A phenylalanine on one helix of IcaR, the transcriptional regulator of the icaADBC biofilm operon, sits between hydrophobic and acidic neighbors at the site a 65-residue minibinder is modelled to cover. Every structure and binding outcome here comes from computation, not experiment.

Target sequence: MARPASALRGHIQESALQLFATRGYEGTSLHDIATTVGCSKASLLYHFTSKEAILTELLTPAGEGLAALDARLLDLDGRAATEAAVTGYVDLAMRFRREIKILFEDIPGMTAHPALGSIPGTVDRLLDAFAGRSKAARDVVAAYMVLGAVFVTGASDVDVPDQELRDELVRGALRTLAPAPGPGPAPAPAPASRNPGPGPDPTPDPAPAPAPH

Starting binder: SDDDKLDDLQFFLNESAIFVKEPRARRLEREGPTPENVKQVKRLRSKVREAERNIEKIIERKAAR

In silico complex, binder last:
């Protein structure tokens, strides 16, 4: 008998998430949620003190997911960082597609929401990881392309089954972030003649990373 | 600067909101003018104008710097 109350709490959360994502946060009342769930407003308020309390609880898993991805990336470099960042970012974007729709209803409030942590800081760290810690212009630009394209595509009403969309986003992002093709296979090694030009420089040193935005 | 980073983030999010909401409004219009669809289209278009105004304010702030 006590389990109907805990099942009710989960049903309230899911119904609120669906309504917020389709009608907007401000366009959804507690009465709308209670009606959709099939409970009284009093029963809803027993579980959640306010509409804002429901929103905070809905956003908390997204904030925790972002923090967990950050932690996982701390010890990775190069291609390993790129692959972990892409798969983690795409999985989060897909899992939280409805919360992203809510974000678009109140961008200043949502970007400042405590449950999500520092979004600008998270973006900086994701871009760096997408690039495999590289500062080369090619890698930095590709990281920005991936960040924006995955976010917008995940938030869009693309008519593709979720698992296929997830898989194609990962594949496309990793293709965009692929390392430059290496030089062709080395011809037979030049003997001593490779050398010693004093450090000649056909150095396409990577340009300094452009300023974000 | 931190102000530049926040402005750039909010610029991106407002542009993204427009990009997502305009096609949704057009799809609802193609489905037909049910009372719910008309209401949702008006709300979506109102939010698009809000996002456009936010972008203009961001551009003005960055130019003033």
């Amino acid at each position: 008998m006590a389990r109907p109350a805990s099942a009710l709490r989960g049903h309230i959360q899911e119904s609120a998430l669906q309504l917020f994502a389709t009608r907007g946060y401000e366009g959804t009342s507690l009465h709308d949620i209670a009606t959709t769930v099939g409970c009284s407003k009093a029963s809803l308020l027993y579980h959640f003190t306010s509409k804002e309390a429901i929103l905070t609880e809905l956003l908390t898993p997204a904030g925790e997911g972002l923090a967990a991805l950050d932690a996982r990336l701390l010890d990775l470099d190069g291609r390993a960082a790129t692959e972990a960042a892409v798969t983690g970012y795409v999985d989060l974007a897909m899992r939280f597609r409805r919360e992203i729709k809510i974000l678009f209803e109140d961008i200043p409030g949502m970007t400042a929401h405590p449950a999500l942590g520092s979004i600008p800081g998270t973006v900086d760290r994701l871009l760096d990881a997408f690039a495999g810690r590289s500062k080369a212009a090619r890698d930095v630009v590709a990281a920005y392309m991936v960040l924006g394209a995955v976010f917008v595509t995940g938030a869009s009403d693309v008519d593709v089954p979720d698992q296929e969309l997830r898989d194609e986003l990962v594949r496309g992002a990793l293709r965009t972030l692929a390392p430059a093709p290496g030089p062709g296979p080395a011809p037979a090694p030049a003997p001593a003649s490779r050398n010693p030009g004093p450090g000649p420089d056909p150095t396409p040193d990577p340009a300094p990373a452009p300023a974000p935005h | 600067s931190d102000d530049d980073k926040l402005d750039d983030l909010q610029f991106f999010l407002n542009e993204s909101a427009i990009f997502v909401k305009e096609p949704r409004a057009r799809r609802l219009e193609r489905e037909g003018p049910t009372p719910e669809n008309v209401k949702q289209v008006k709300r979506l278009r109102s939010k698009v104008r809000e996002a456009e105004r936010n972008i203009e304010k961001i551009i003005e702030r960055k130019a003033a710097r």

That phenylalanine is the target's F104. The binder's first helix lies across it, and its second helix reaches the target's E105. Each trial mutates the current lead, initially the starting binder, and is compared with it.

Q: In the binder's first helix, Q10 grazes the target's I107, P108 and T111, and S16 rests on its F104. What's the likely effect of Q10F with S16Y?

A: Likely a large loss in binding. The variant finds no reliable pose and is dropped. Either new ring may be too bulky for its space.

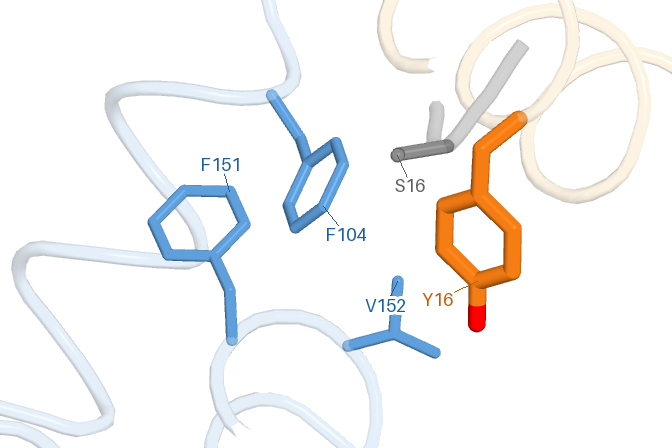
S16Y near the target's F104, F151 and V152, with the old side chain gray, the new one orange and target residues blue. In every panel, a dashed line is a polar contact in that particular model; the text follows the consensus of the predictions, so the two can differ.

Q: K5, early in the first helix, forms a salt bridge with the target's D124. Is K5A bad news for binding?

A: Yes, predicted binding falls, and the lead stays. No dependable pose emerges, suggesting that this design relies on the charge pair to settle in place.

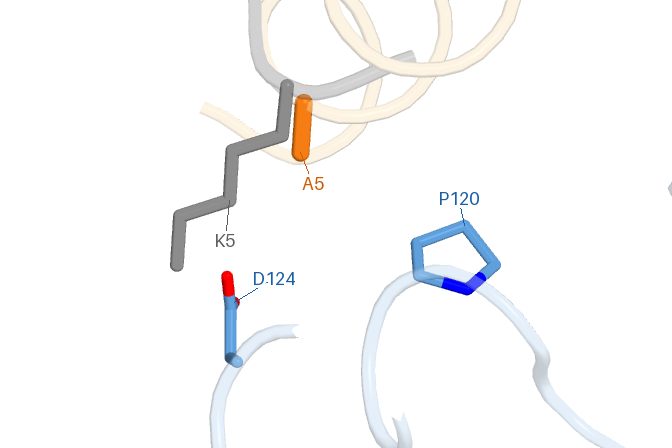
K5A beside the target's P120 and D124.

Q: K5 pairs with the target's D124, while the binder's L9 lies against the target's I119 and P120. Would K5R with L9R leave binding unaffected?

A: No, predicted binding drops sharply, with no convincing pose. K5R keeps its charge, whereas L9R brings charge to a hydrophobic patch and seems the likelier cause, though it is not tested alone.

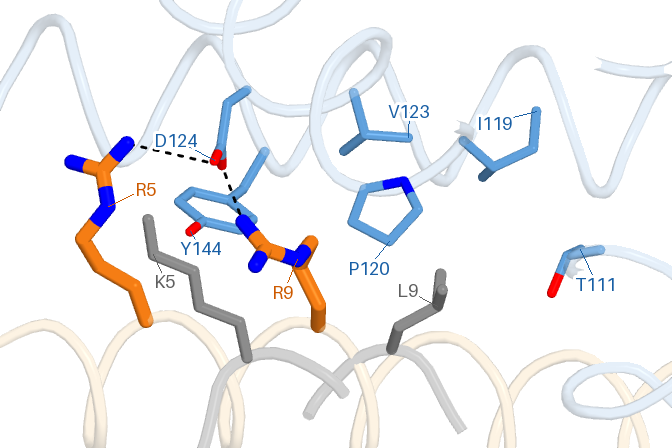
L9R and K5R with the target's I119, P120, V123 and D124.

Q: The binder's D8 touches the target's terminal H213, and S16 touches its F104. Does D8E with S16L improve recognition?

A: No, predicted recognition worsens. E8 holds no lasting contact, while L16 meets the target's F104 and V152. The binder's L6 gains P120 and its V20 trades F104 for V152, but its F12 loses F151 and its F19 loses V152. Leucine may be nudging the helix out of place.

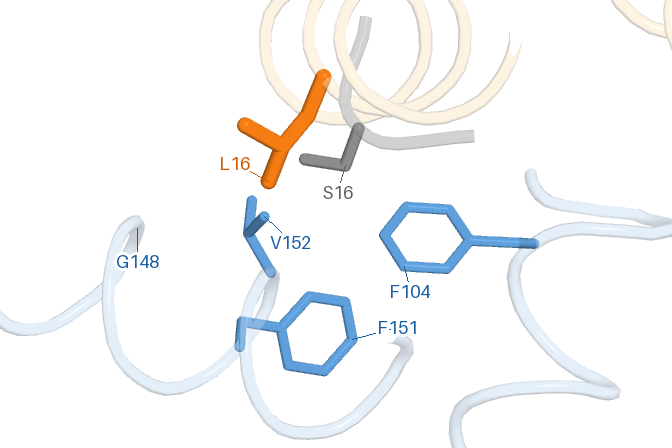
S16L among the target's F104, G148, F151 and V152.

Q: Besides D8 on the target's H213, the first helix nestles L13 among the target's L103, I107 and F151. What's the likely effect of D8T with L13M?

A: Likely a loss in binding, and the pose becomes uncertain. Flexible methionine may fill that hollow less snugly than leucine, but D8T could also contribute. The starting binder still leads.

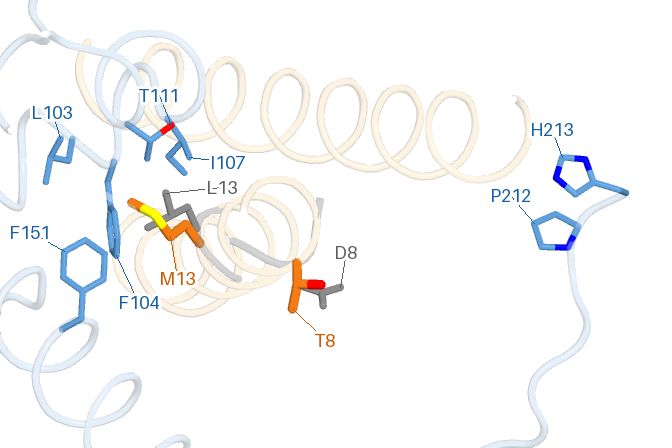
L13M and D8T with the target's L103, I107, F151 and H213.

Q: L9 lies on the target's I119 and P120, and A51, in the second helix, has no regular target contact. Is L9W with A51Y bad news for binding?

A: No, it's good news: predicted binding rises, and this becomes the current lead. W9 reaches the target's V123 and L147. Y51 presses against the target's F104 and I107 and hydrogen-bonds to the F104 backbone. The binder's S16 shifts from F104 to F151 and its N54 gains P108, while its R27 loses a salt bridge to D157 and its R24 leaves the like-charged K101. Both rings plausibly cover more hydrophobic surface, though their shares cannot be separated.

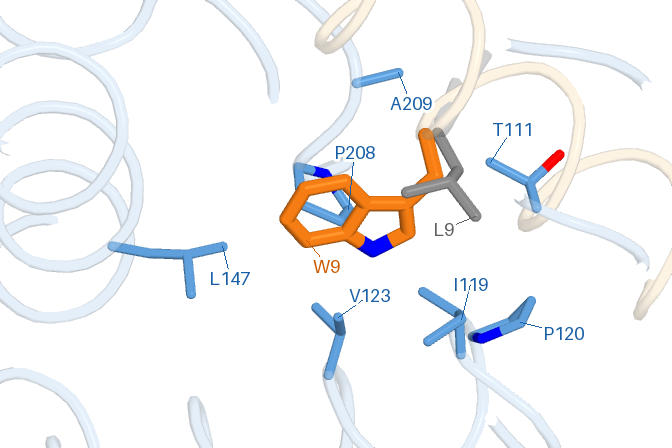
L9W among the target's I119, P120, V123 and L147.

Q: In the current lead, L6 touches the target's P120, and V48 in the second helix has no stable target contact. Would L6R with V48I leave binding unaffected?

A: Yes, predicted binding is essentially unaffected, and the pair is not kept. Neither new side chain engages the target. Gains elsewhere, such as the binder's W9 on P120, may offset losses, such as its K47 salt bridge to E105.

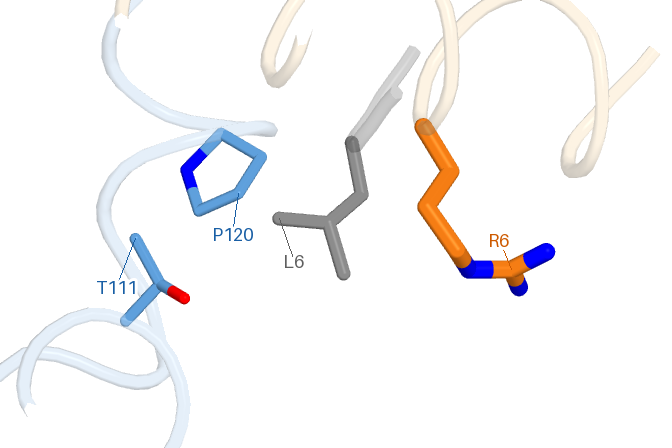
L6R near the target's T111 and P120.

Q: The binder's K21 leans on the target's F104 and forms a salt bridge with its E105, which the binder's E50 just brushes. Does K21F with E50F improve recognition?

A: No, predicted recognition worsens greatly, and no trustworthy pose remains. The salt bridge cannot survive, and rings may suit this acidic edge poorly. Either mutation could be responsible.

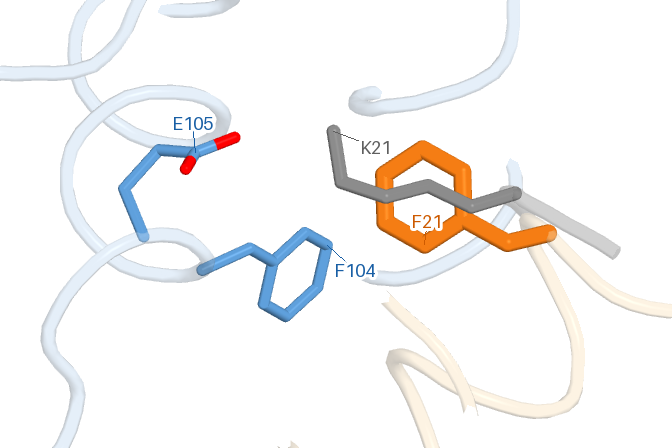
K21F beside the target's F104 and E105.

Q: In the current lead, K5 touches the target's P120 and D124 and forms a salt bridge with the latter. What's the likely effect of K5A here?

A: Likely a large gain in binding, and it joins the lead. A5 keeps the P120 contact, while the binder's W9 gains the target's P120, its F12 gains L147, and its V20 gains V152. The same mutation hurt the starting binder. Perhaps W9 and Y51 now supply enough anchorage, so that trimming the lysine lets the helix seat better.

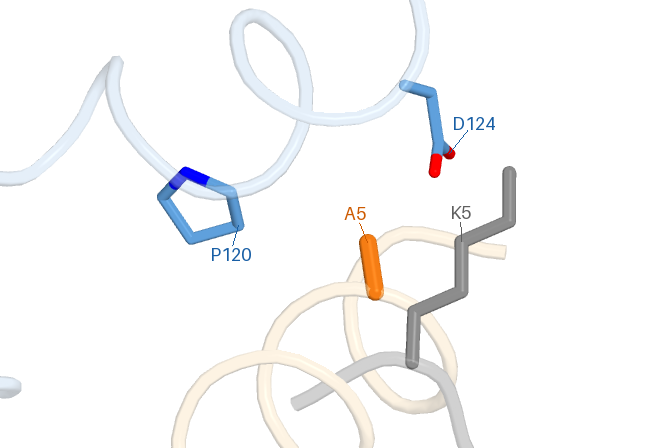
K5A with the target's P120 and D124.

Q: E36, near the start of the second helix, makes no sustained target contact. Is E36P bad news for binding?

A: Yes, predicted binding falls steeply. P36 also stays clear of the target, yet the binder's W9 loses P120 and its K21 loses F104, while its S16 regains F104. Proline may distort the backbone, but the contacts hardly explain so large a loss.

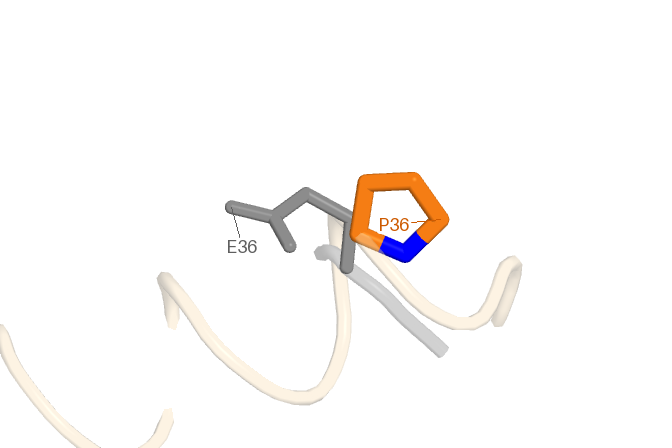
E36P, with no target residue close enough to be drawn.

Q: Q40, further along the second helix, also sits off the interface. Would Q40E leave binding unaffected?

A: Yes, the prediction hardly moves, and the lead keeps Q40. E40 makes no contact either, so its charge probably faces solvent.

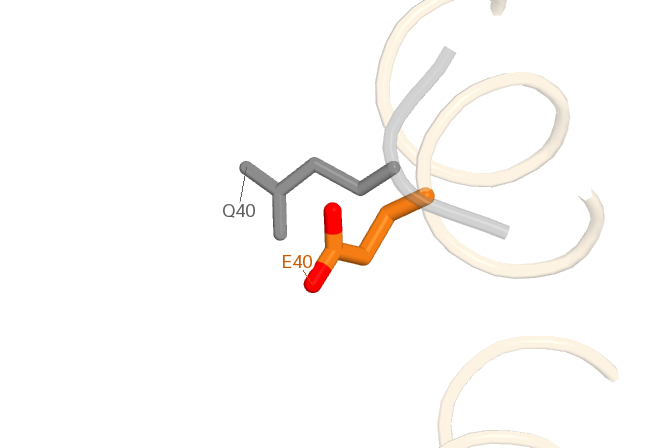
Q40E, with no target residue within drawing range.

Q: The binder's E50 lies near the target's similarly charged D106. Does E50F alone improve recognition?

A: No, predicted recognition is far worse, without a credible pose. Whatever repulsion is removed, a hydrophobic ring may fit this polar spot badly. E50F could therefore account for the earlier loss alongside K21F.

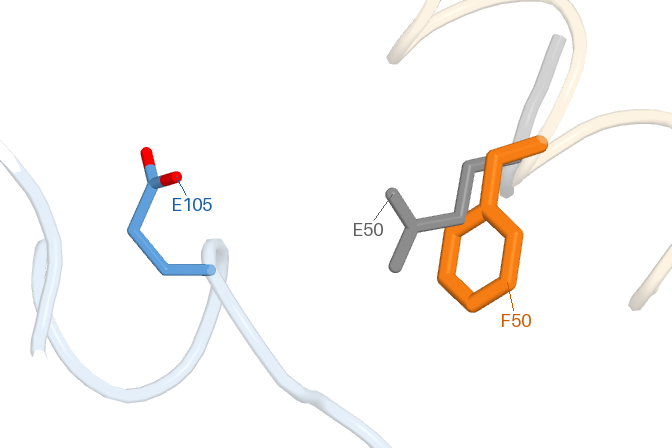
E50F near the target's E105.

Q: In the first helix, A17 sits against the target's F104, and R26 has no consistent target contact. What's the likely effect of A17I with R26N?

A: Likely a large loss in binding, with no settled pose. Branched isoleucine probably crowds F104 where alanine fits, although R26N is not ruled out.

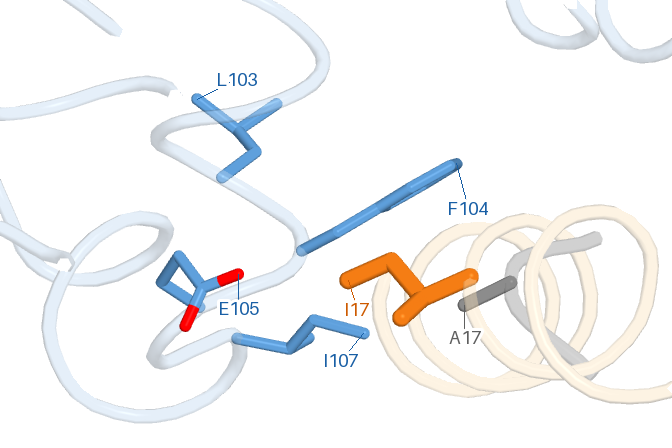
A17I laid onto the earlier design's pose, with the target's L103, F104, E105 and I107.

Q: The binder's I18 makes no steady target contact, and its R43 forms a salt bridge with the target's E105. Is I18F with R43N bad news for binding?

A: Yes, the predicted loss is large. Neither new residue engages the target, and the binder's N54 slips off P108. Short, neutral asparagine cannot replace the salt bridge, which may have steadied the second helix, but I18F could matter too.

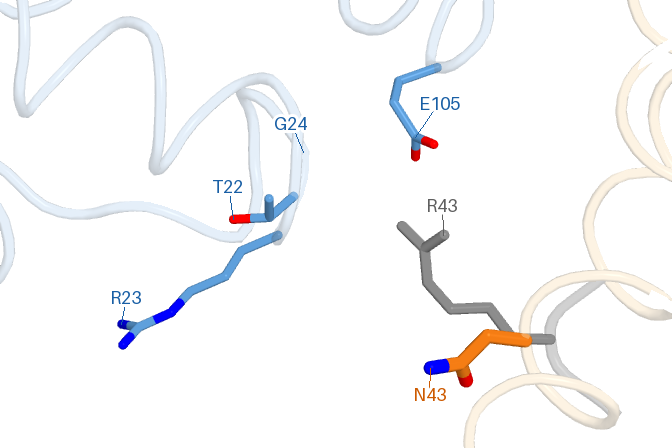
R43N with the target's T22, R23, G24 and E105.

Q: The binder's A17 and V20 both touch the target's F104, and V20 also meets its V152 and A155. Would A17M with V20L leave binding unaffected?

A: No, binding is predicted to drop heavily, and the pose is unresolved. Both side chains grow, and a second loss with a larger residue at 17 suggests little spare room around F104.

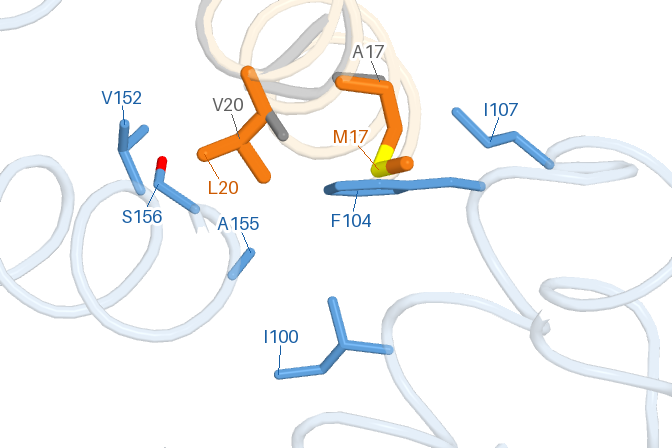
A17M and V20L laid onto the earlier design's pose, with the target's F104, V152 and A155.

Q: The binder's Q10 now touches the target's I107 and T111, hydrogen-bonding to T111, while its P23 is off the interface. Does Q10E with P23Q improve recognition?

A: No, predicted recognition worsens. E10 keeps the hydrogen bond but loses I107, Q23 stays out of contact, and the binder's V20 loses V152. Charge beside I107 may be unwelcome, or removing proline may reshape the first helix.

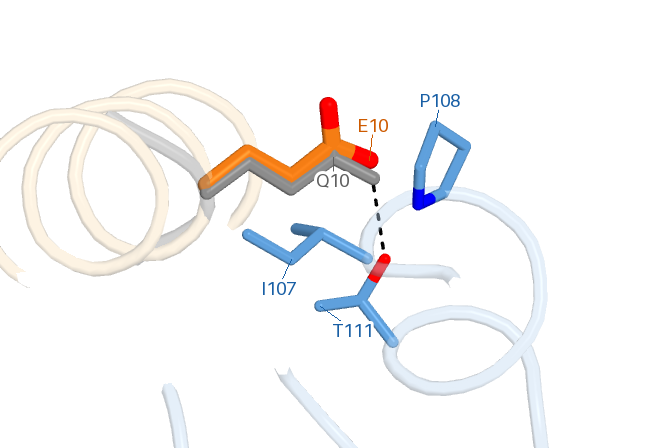
Q10E beside the target's I107, P108 and T111.

The best design overall carries K5A, L9W and A51Y. It has a confidently modelled interface and is predicted to bind far better than the start.

Final binder: SDDDALDDWQFFLNESAIFVKEPRARRLEREGPTPENVKQVKRLRSKVREYERNIEKIIERKAAR

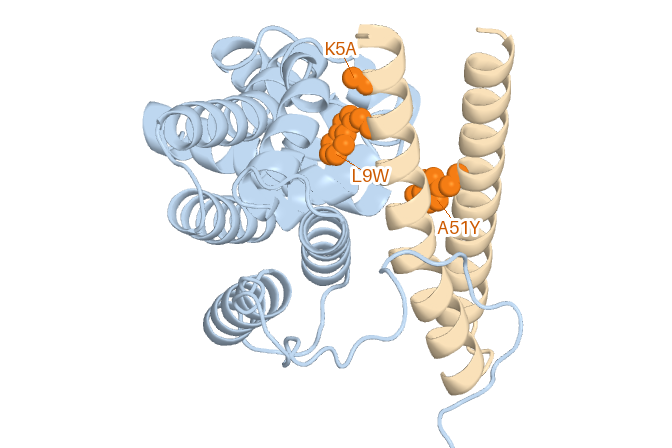
The final complex, with the target pale blue, the binder pale orange and side chains that differ from the start as orange spheres.

The predictions favor a hydrophobic first helix with carefully sized side chains. The binder's W9 covers the target's I119, P120 and V123, while its F12, L13, F19 and V20 span the surface around the target's I107, L147, F151 and V152. Small residues appear best at binder positions 16 and 17, and neutral Q10 suits the target's T111. Alanine is favored at 5, but only with W9 and Y51 present.

From the second helix, Y51 offers the target's F104 both a ring and a backbone hydrogen bond. The binder's positive K21, R43 and K47 complement the target's E105. The predictions argue against phenylalanine at 50 and proline at 36 and, less certainly because these changes came in pairs, against charge at 9 or 10, extra bulk at 16, 17 or 20, and giving up R43.